# Substitutions in a minibinder against a Rhodobacterales GNAT family protein

The target is a possible acetyltransferase (GNAT) family protein from Rhodobacterales.

Target sequence: MIHHCEPEAGQRHSPTLPPFTLRRAQPDDEAALTRLLTESYRVLLAPDYRPSVLAQAVPKIGRAQPDLLMAPGYLVAETGGGDLIGAGGWTWRGPAGGAAPLDWGHVRHVAVHPDHAGSGVGAILLETVIEDARDAGVRVLSCLSTLTARGFYARMGFSDQGEVDLALGPGLSFPAVQMRRVL

Starting binder sequence: MSRRERREQRKRELKSLRHQYQFMRRYLERELRKGNPNEAGVRRLLADYKAYLAEVLREEREVAAE

This is the structural model for those sequences.
């Protein structure tokens, strides 16, 4: 659900993006995915969140949960050398597991490694996720975006529904933006 | 479960569905007013939720008349 902060503007001066493939996440990816999510969030969210909030939130939002690793719609971007440079996907149930309309899907943990921010990996991941969700019958994709990723999701056709505070634990409130895309 | 209990359970289920479908209708109508770029998709989904809402309302009347 979370973030990606990849500008869409052409980046012909950026380093060449290494070849990569998209594949389903597997349970064996748990450690590598947690490292990717943690590093991405710690580095890329820093400009938009108070340090104290981010320090408490990253351990919670950066953990690769088992049900996500088993979700058929959760993908990783993997280089030929086996490095994960991005991840993202969707599930029928939201991250909190609460009630939702039956034809909604929920974007989950979209992240790009900081070394590849601005390279197009996030857009490729999300476009694939959107098409996979549409093919599965999803009619609305819901996303709880970070403040950082708000513009990225808007450029990807998500309609901004306004800011919300996510309760990540006792006394821990994490600002986010509710975004939705009709497919 | 008794017949009365099944009827009351169905009433609660219909009320929950009605609230969900009313939310979807209002949300989609708002998206049309905002100029959502996927106008055709919004219109198709809105038509579906209007039909779903009409059916729930009909079922609520039938259950209430029993």
């Amino acid at each position: 659900m979370i973030h990606h902060c990849e500008p869409e503007a052409g980046q012909r001066h950026s380093p060449t993006l290494p070849p990569f493939t998209l594949r389903r996440a597997q349970p064996d990816d748990e450690a590598a995915l947690t490292r990717l999510l943690t590093e991405s969030y710690r580095v890329l969210l820093a400009p938009d969140y108070r340090p104290s909030v981010l320090a408490q939130a990253v351990p919670k939002i950066g953990r690769a949960q088992p049900d996500l690793l088993m979700a058929p719609g959760y993908l990783v971007a993997e280089t030929g050398g086996g490095d994960l440079i991005g991840a993202g996907g969707w599930t029928w149930r939201g991250p909190a597991g609460g009630a939702a309309p039956l034809d909604w899907g929920h974007v989950r943990h979209v992240a790009v490694h900081p070394d590849h921010a601005g390279s197009g990996v996030g857009a490729i991941l999300l476009e694939t996720v959107i098409e996979d969700a549409r093919d599965a019958g999803v009619r609305v994709l819901s996303c709880l975006s970070t403040l950082t990723a708000r513009g990225f999701y808007a450029r990807m056709g998500f309609s901004d529904q306004g800011e919300v505070d996510l309760a990540l634990g006792p006394g821990l409130s994490f600002p986010a933006v509710q975004m939705r895309r009709v497919l | 479960m008794s017949r009365r209990e099944r009827r009351e359970q169905r009433k609660r289920e219909l009320k929950s569905l009605r609230h969900q479908y009313q939310f979807m209708r209002r949300y989609l109508e708002r998206e049309l007013r905002k100029g959502n770029p996927n106008e055709a998709g919004v219109r198709r989904l809105l038509a579906d939720y209007k039909a779903y809402l009409a059916e729930v309302l009909r079922e609520e009347r039938e259950v209430a008349a029993e």

All structures are computed models, and every effect on binding is an estimate that has not been tested by experiment.

## The aromatic positions of the two helices

The first candidate, p.Tyr27Asp + p.Val42Leu, is predicted to be strongly deleterious relative to the starting binder. Originally, Tyr27 on helix 1 rests against target Arg180, and Val42 on helix 2 against target Val182. Aspartate could pair with the arginine but gives up a broad ring surface, while the longer leucine may crowd its site. The candidate has no reliably modeled binding mode, and either change could be responsible.

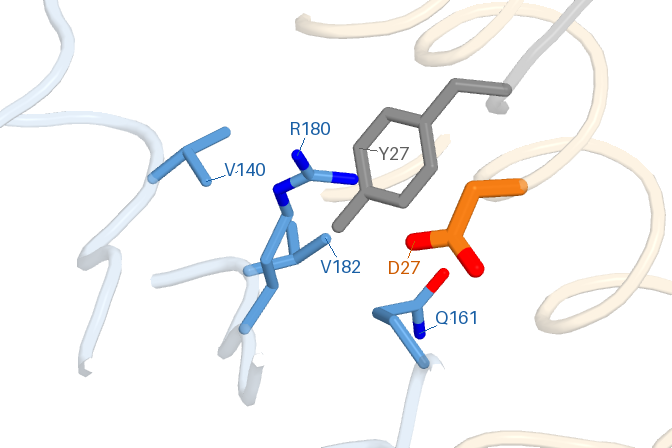
Close-up of p.Tyr27Asp, with the old side chain in gray, the new one in orange, and target Val140, Gln161, Arg180 and Val182 in blue. Each close-up shows one of several predicted models, with close polar atoms joined by dashes; the text counts only contacts that most of the models share.

Predicted affinity is also much lower for p.Arg44Met + p.Tyr49Trp, both on helix 2. In the starting binder, Arg44 only grazes target Arg139, whereas Tyr49 lies against target Asp103 and hydrogen-bonds to it. Tryptophan is bulkier and lacks the hydroxyl, which may explain why this candidate cannot be placed with confidence.

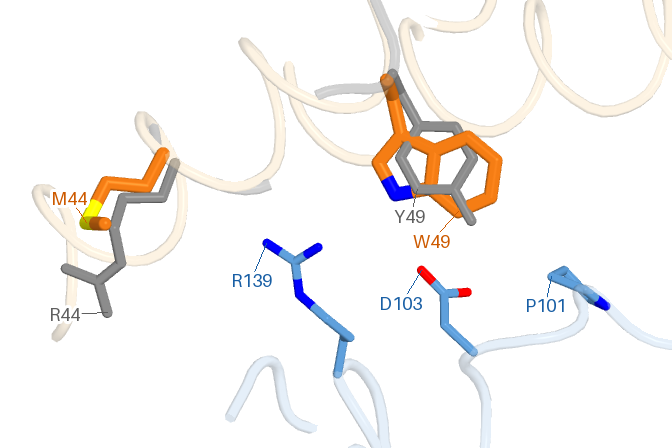
The substitutions p.Arg44Met + p.Tyr49Trp are overlaid on the earlier pose, beside target Pro101, Asp103 and Arg139.

The helix 1 pair p.Arg25Ile + p.Tyr27Phe outperforms the starting binder in silico. Position 25 has no persistent target contact before or after. Where Tyr27 met only Arg180, Phe27 nestles among target Trp104, Val140, Gln161, Arg180 and Val182, and binder Tyr49 gains a hydrogen bond to Trp104. Losing the hydroxyl plausibly lets the ring settle into this partly nonpolar patch, although a contribution from Ile25 cannot be excluded. This candidate becomes the current lead.

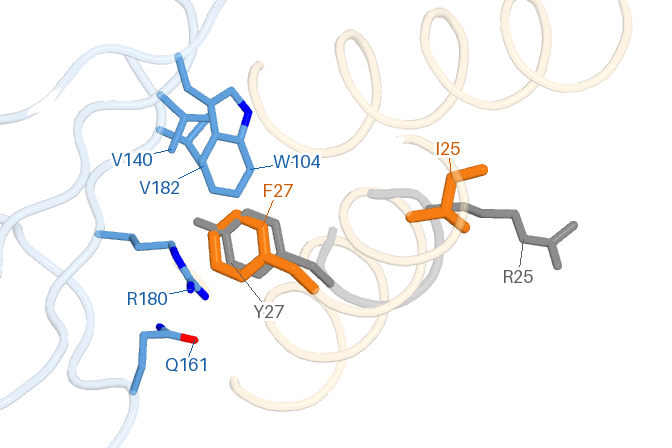
The pair p.Arg25Ile + p.Tyr27Phe is shown with target Trp104, Val140, Gln161, Arg180 and Val182.

Against this lead, p.Asp48Asn + p.Tyr49Arg is heavily disfavored by the calculation and yields no dependable complex. Binder Asp48 had formed a salt bridge with target Arg139, and Tyr49 had hydrogen-bonded to target Asp103 and Trp104. Asparagine removes the negative charge, while arginine replaces a rigid ring with a flexible cation, so both contact sites may suffer.

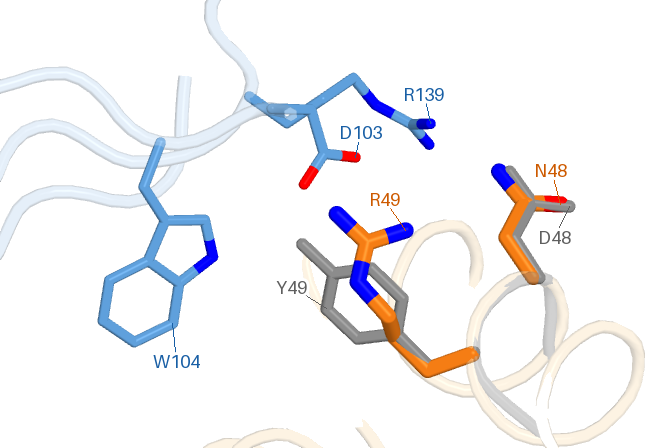
An overlay on the earlier pose shows p.Asp48Asn + p.Tyr49Arg with target Asp103, Trp104 and Arg139.

## The target's strands and adjoining loops

On its own, p.Lys34Asn is predicted to be deleterious. Lys34 reaches from helix 1 to hydrogen-bond with target Ser159 and the backbone of Asp160, but Asn34 keeps no lasting contact. Asparagine can donate hydrogen bonds too, yet is probably too short to reach this strand.

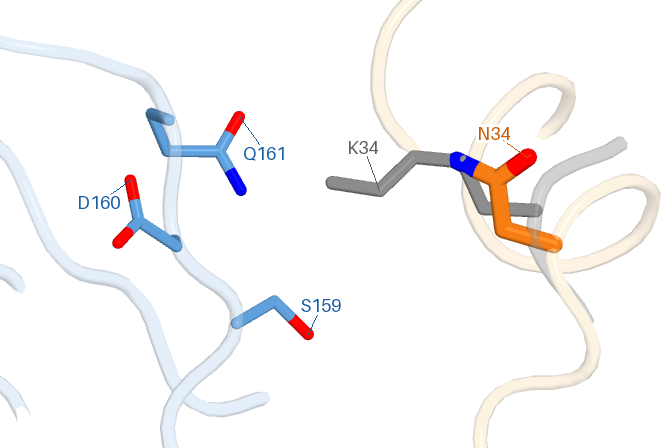
The substitution p.Lys34Asn appears beside target Ser159, Asp160 and Gln161.

The candidate p.Arg44Lys + p.Tyr49Arg underperforms by a wide margin in silico, and its placement is uncertain. Lysine preserves the charge of a binder residue that only brushes target Arg139. Loss of the Tyr49 ring and its hydrogen bonds is the likelier cause, though not isolated here. An opposite charge near target Asp103 is apparently not enough to compensate.

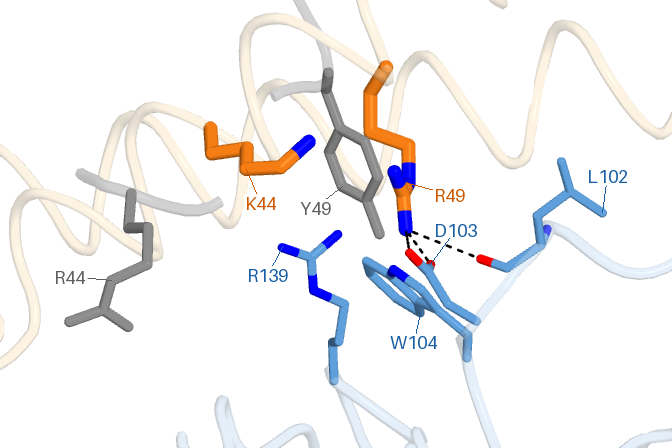
Target Leu102, Asp103, Trp104 and Arg139 are drawn with p.Arg44Lys + p.Tyr49Arg.

On helix 1, p.Leu28Ile + p.Glu31Lys is predicted to be severely damaging. In the current lead, Leu28 lightly touches target Val182, and Glu31 hydrogen-bonds to target Ser159 and Gln161. Lysine cannot accept hydrogen bonds as a carboxylate does, and β-branched isoleucine suits a helix less well than leucine. Without a credible bound model, both explanations remain tentative.

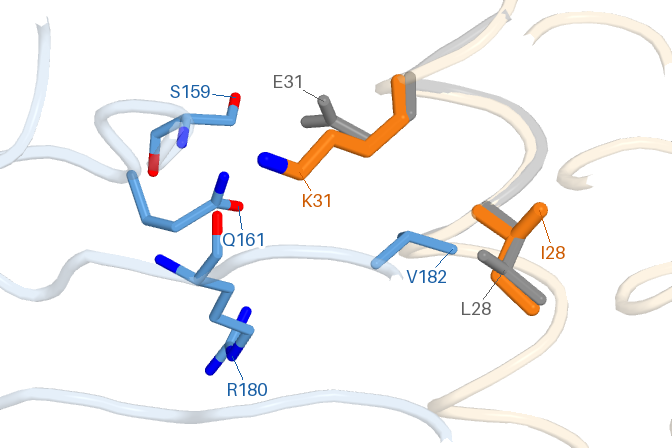
Laid onto the earlier pose, p.Leu28Ile + p.Glu31Lys is shown with target Ser159, Gln161, Arg180 and Val182.

Predicted affinity falls steeply with p.Phe27His + p.Arg30Ser, and no clear binding mode emerges. Binder Arg30 sits close to target Arg180, so serine might have eased a repulsion. Any such relief seems outweighed, perhaps because the smaller, more polar histidine poorly fills the Phe27 site among target Trp104, Val140 and Val182. Serine may also weaken the helix.

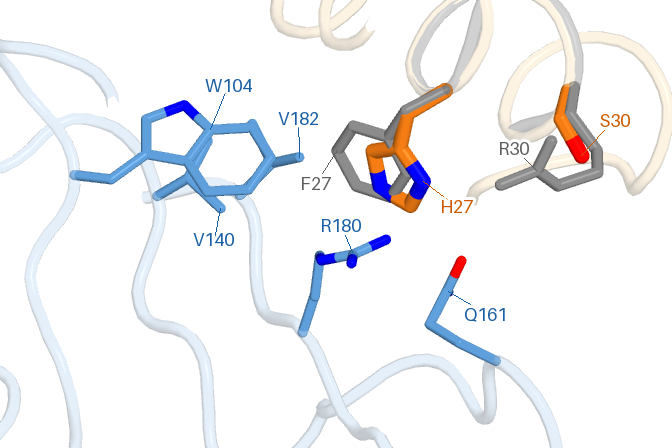
The pair p.Phe27His + p.Arg30Ser is superimposed on the earlier pose, with target Trp104, Val140, Gln161, Arg180 and Val182.

The calculation strongly disfavors p.Lys34Gln + p.Asn36Leu, leaving the bound arrangement unresolved. Glutamine is neutral and shorter than lysine, and may lose the hydrogen bonds to target Ser159 and Asp160. Asn36, in the binder's loop, has only marginal contact with Ser159, but leucine there could disturb the turn between the helices.

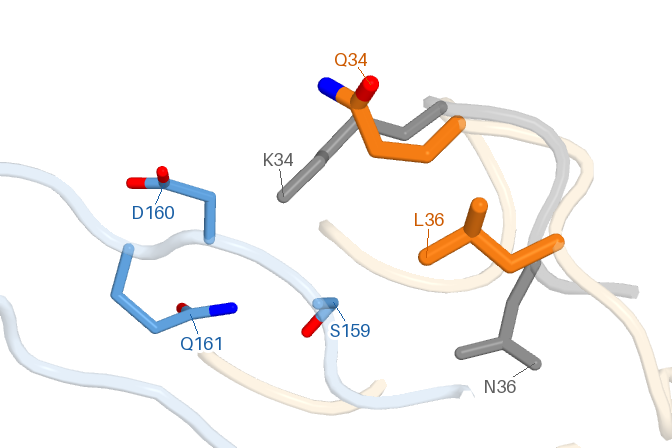
The substitutions p.Lys34Gln + p.Asn36Leu are drawn with target Ser159, Asp160 and Gln161.

The single substitution p.Val42Ser is predicted to be highly deleterious. Binder Val42 makes a nonpolar contact with target Val182, and the serine candidate cannot be positioned reliably. A small polar side chain probably leaves this hydrophobic spot poorly covered.

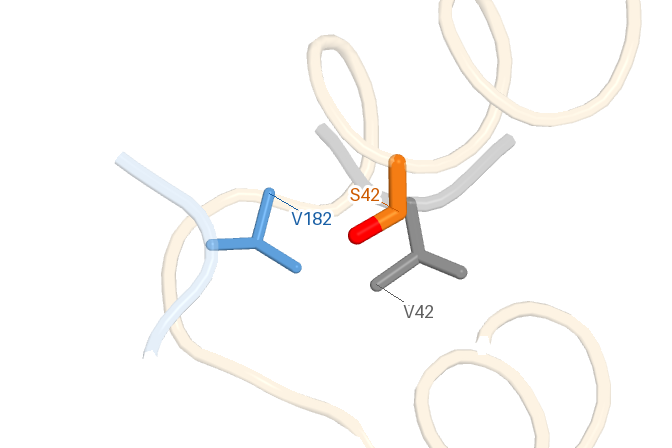
The substitution p.Val42Ser is shown next to target Val182.

## The target's Pro101 loop and the Val182 flank

With p.Met24Gly, predicted affinity is much higher. Met24 on helix 1 lay against target Pro101 and Trp104, which glycine only skims. However, binder Gln20 and Phe23 both gain contact with target Ala100, and Gln20 adds a hydrogen bond to the backbone of target Leu102. Removing the side chain appears to let the helix fit the loop more closely, despite glycine's usual cost to helix stability. The substitution is carried forward into the current lead.

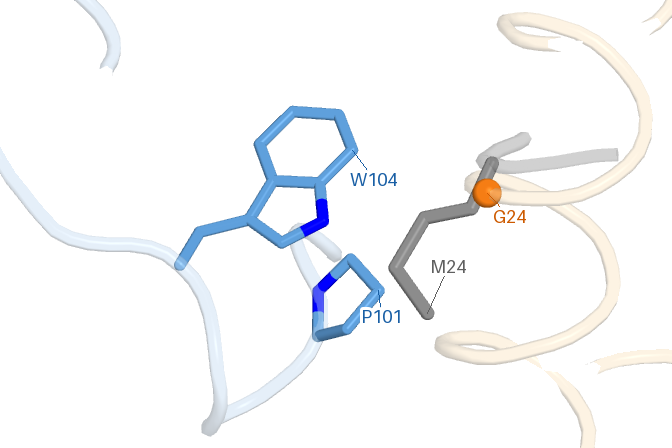
Target Pro101 and Trp104 are shown with p.Met24Gly.

Compared with the new lead, p.Asn36Ile + p.Tyr49Met is predicted to be very damaging and gives no trustworthy complex. Binder Tyr49 now rests on target Pro101 and Asp103 and hydrogen-bonds to Asp103 and Trp104. Methionine offers nonpolar surface but is unlikely to replace those bonds. Isoleucine may also strain the binder's loop, where Asn36 scarcely meets the target.

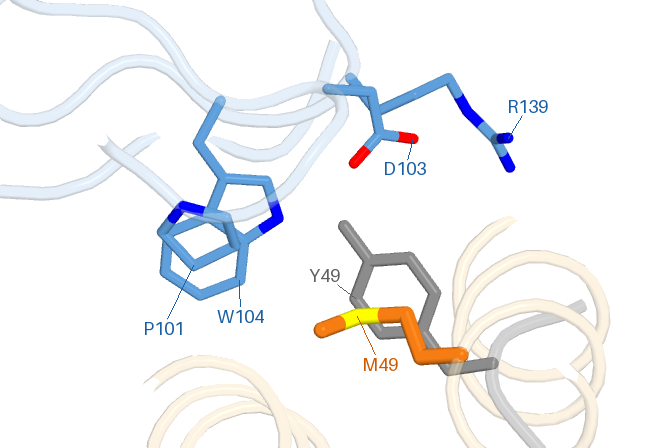
The substitution p.Tyr49Met appears with target Pro101, Asp103, Trp104 and Arg139.

On helix 2, p.Leu46Ala is predicted to be neutral. Neither side chain engages the target consistently, which fits the absence of a clear effect. The current lead keeps Leu46.

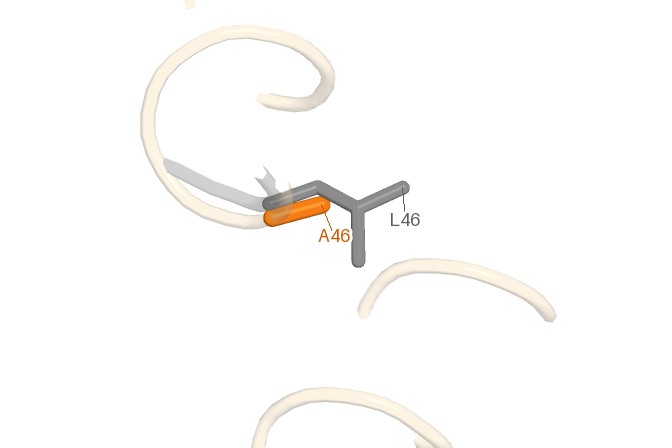
The substitution p.Leu46Ala is shown with no target residue near enough to draw.

The double substitution p.Val42Asp + p.Leu45Asp greatly underperforms in silico, with no well-defined placement. Binder Val42 had covered target Val182, and Leu45 had leaned on target Arg139. Although aspartate might attract the arginine, these positions seem to need nonpolar surface, and burying carboxylates is generally costly. The two effects cannot be separated.

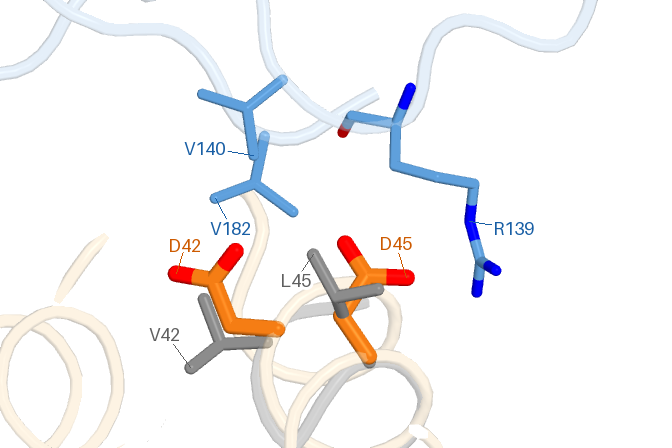
Placed on the earlier pose, p.Val42Asp + p.Leu45Asp is drawn with target Arg139, Val140 and Val182.

The substitution p.Gln20Tyr is predicted to be tolerated, without clear gain. Binder Gln20 touches target Ala100 and Pro101 and bonds to the Leu102 backbone. Tyr20 instead lies against Leu102 and hydrogen-bonds to both the backbone and side chain of target Asp103. Meanwhile, binder Phe23 loses contact with Ala100, and binder Tyr49 with Pro101. Gains and losses apparently cancel, and Gln20 is retained.

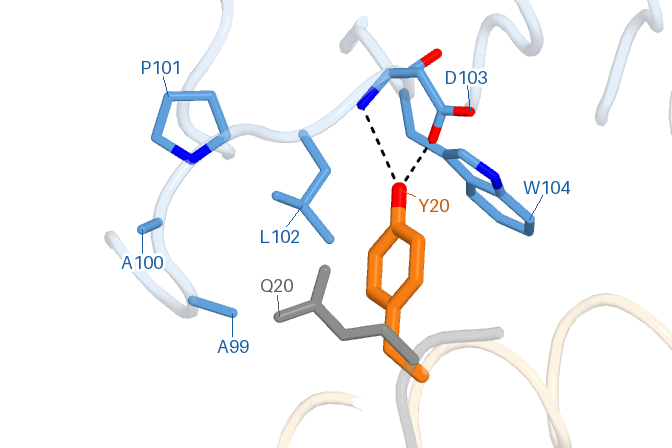
The substitution p.Gln20Tyr is shown along target Ala99, Ala100, Pro101, Leu102, Asp103 and Trp104.

Predicted affinity is essentially unchanged by p.Leu28Ala. The glancing contact of binder Leu28 with target Val182 disappears, as does that between binder Gln20 and target Ala100, suggesting that neither contributes much. The current lead stands.

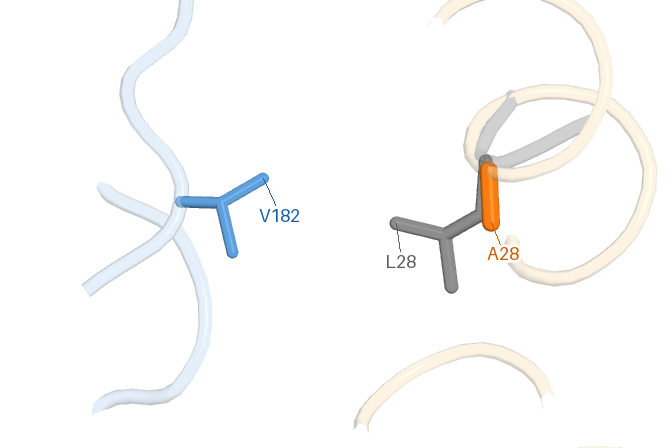
Target Val182 is drawn beside p.Leu28Ala.

## The interface as a whole

The best design overall carries p.Met24Gly + p.Arg25Ile + p.Tyr27Phe. Its interface is modeled with confidence, and its predicted affinity is much higher than that of the starting binder.

Final binder sequence: MSRRERREQRKRELKSLRHQYQFGIRFLERELRKGNPNEAGVRRLLADYKAYLAEVLREEREVAAE

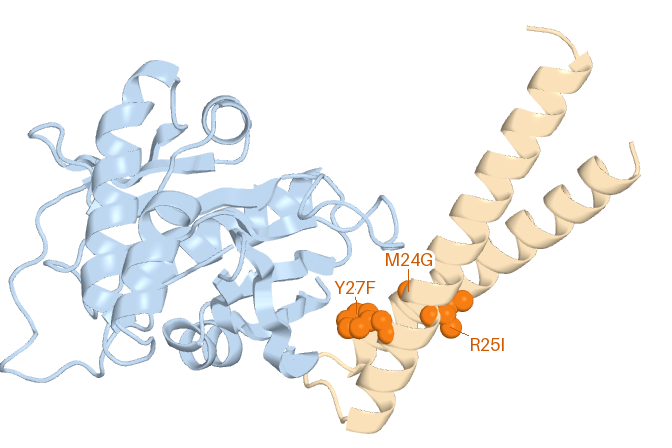
The whole final complex shows the target in pale blue and the binder in pale orange, with orange spheres for side chains that differ from the start.

On binder helix 1, the predictions favor a nonpolar ring at position 27, set among target Trp104, Val140 and Val182. They also favor glycine over methionine at 24, with Gln20 and Phe23 engaging the target loop around Pro101. Toward target Ser159 through Gln161, they favor long hydrogen-bonding side chains, namely Lys34 and probably Glu31. In the binder's loop, Asn38 bonds to the backbone of target Val182, although it was never varied.

On helix 2, the favored arrangement places Val42 on target Val182, Leu45 and Asp48 against target Arg139, and Tyr49 beside target Asp103 and Trp104. Every candidate lacking Tyr49 is strongly disfavored, though each carries a second substitution.

The binder tolerates tyrosine at 20 and alanine at 28 or 46 in silico. The predictions argue directly against shortening Lys34 to asparagine or placing serine at 42. Less directly, they argue against histidine or aspartate at 27, charge reversal at 31, and trading a well-packed side chain for a charge merely because the target offers the opposite one nearby.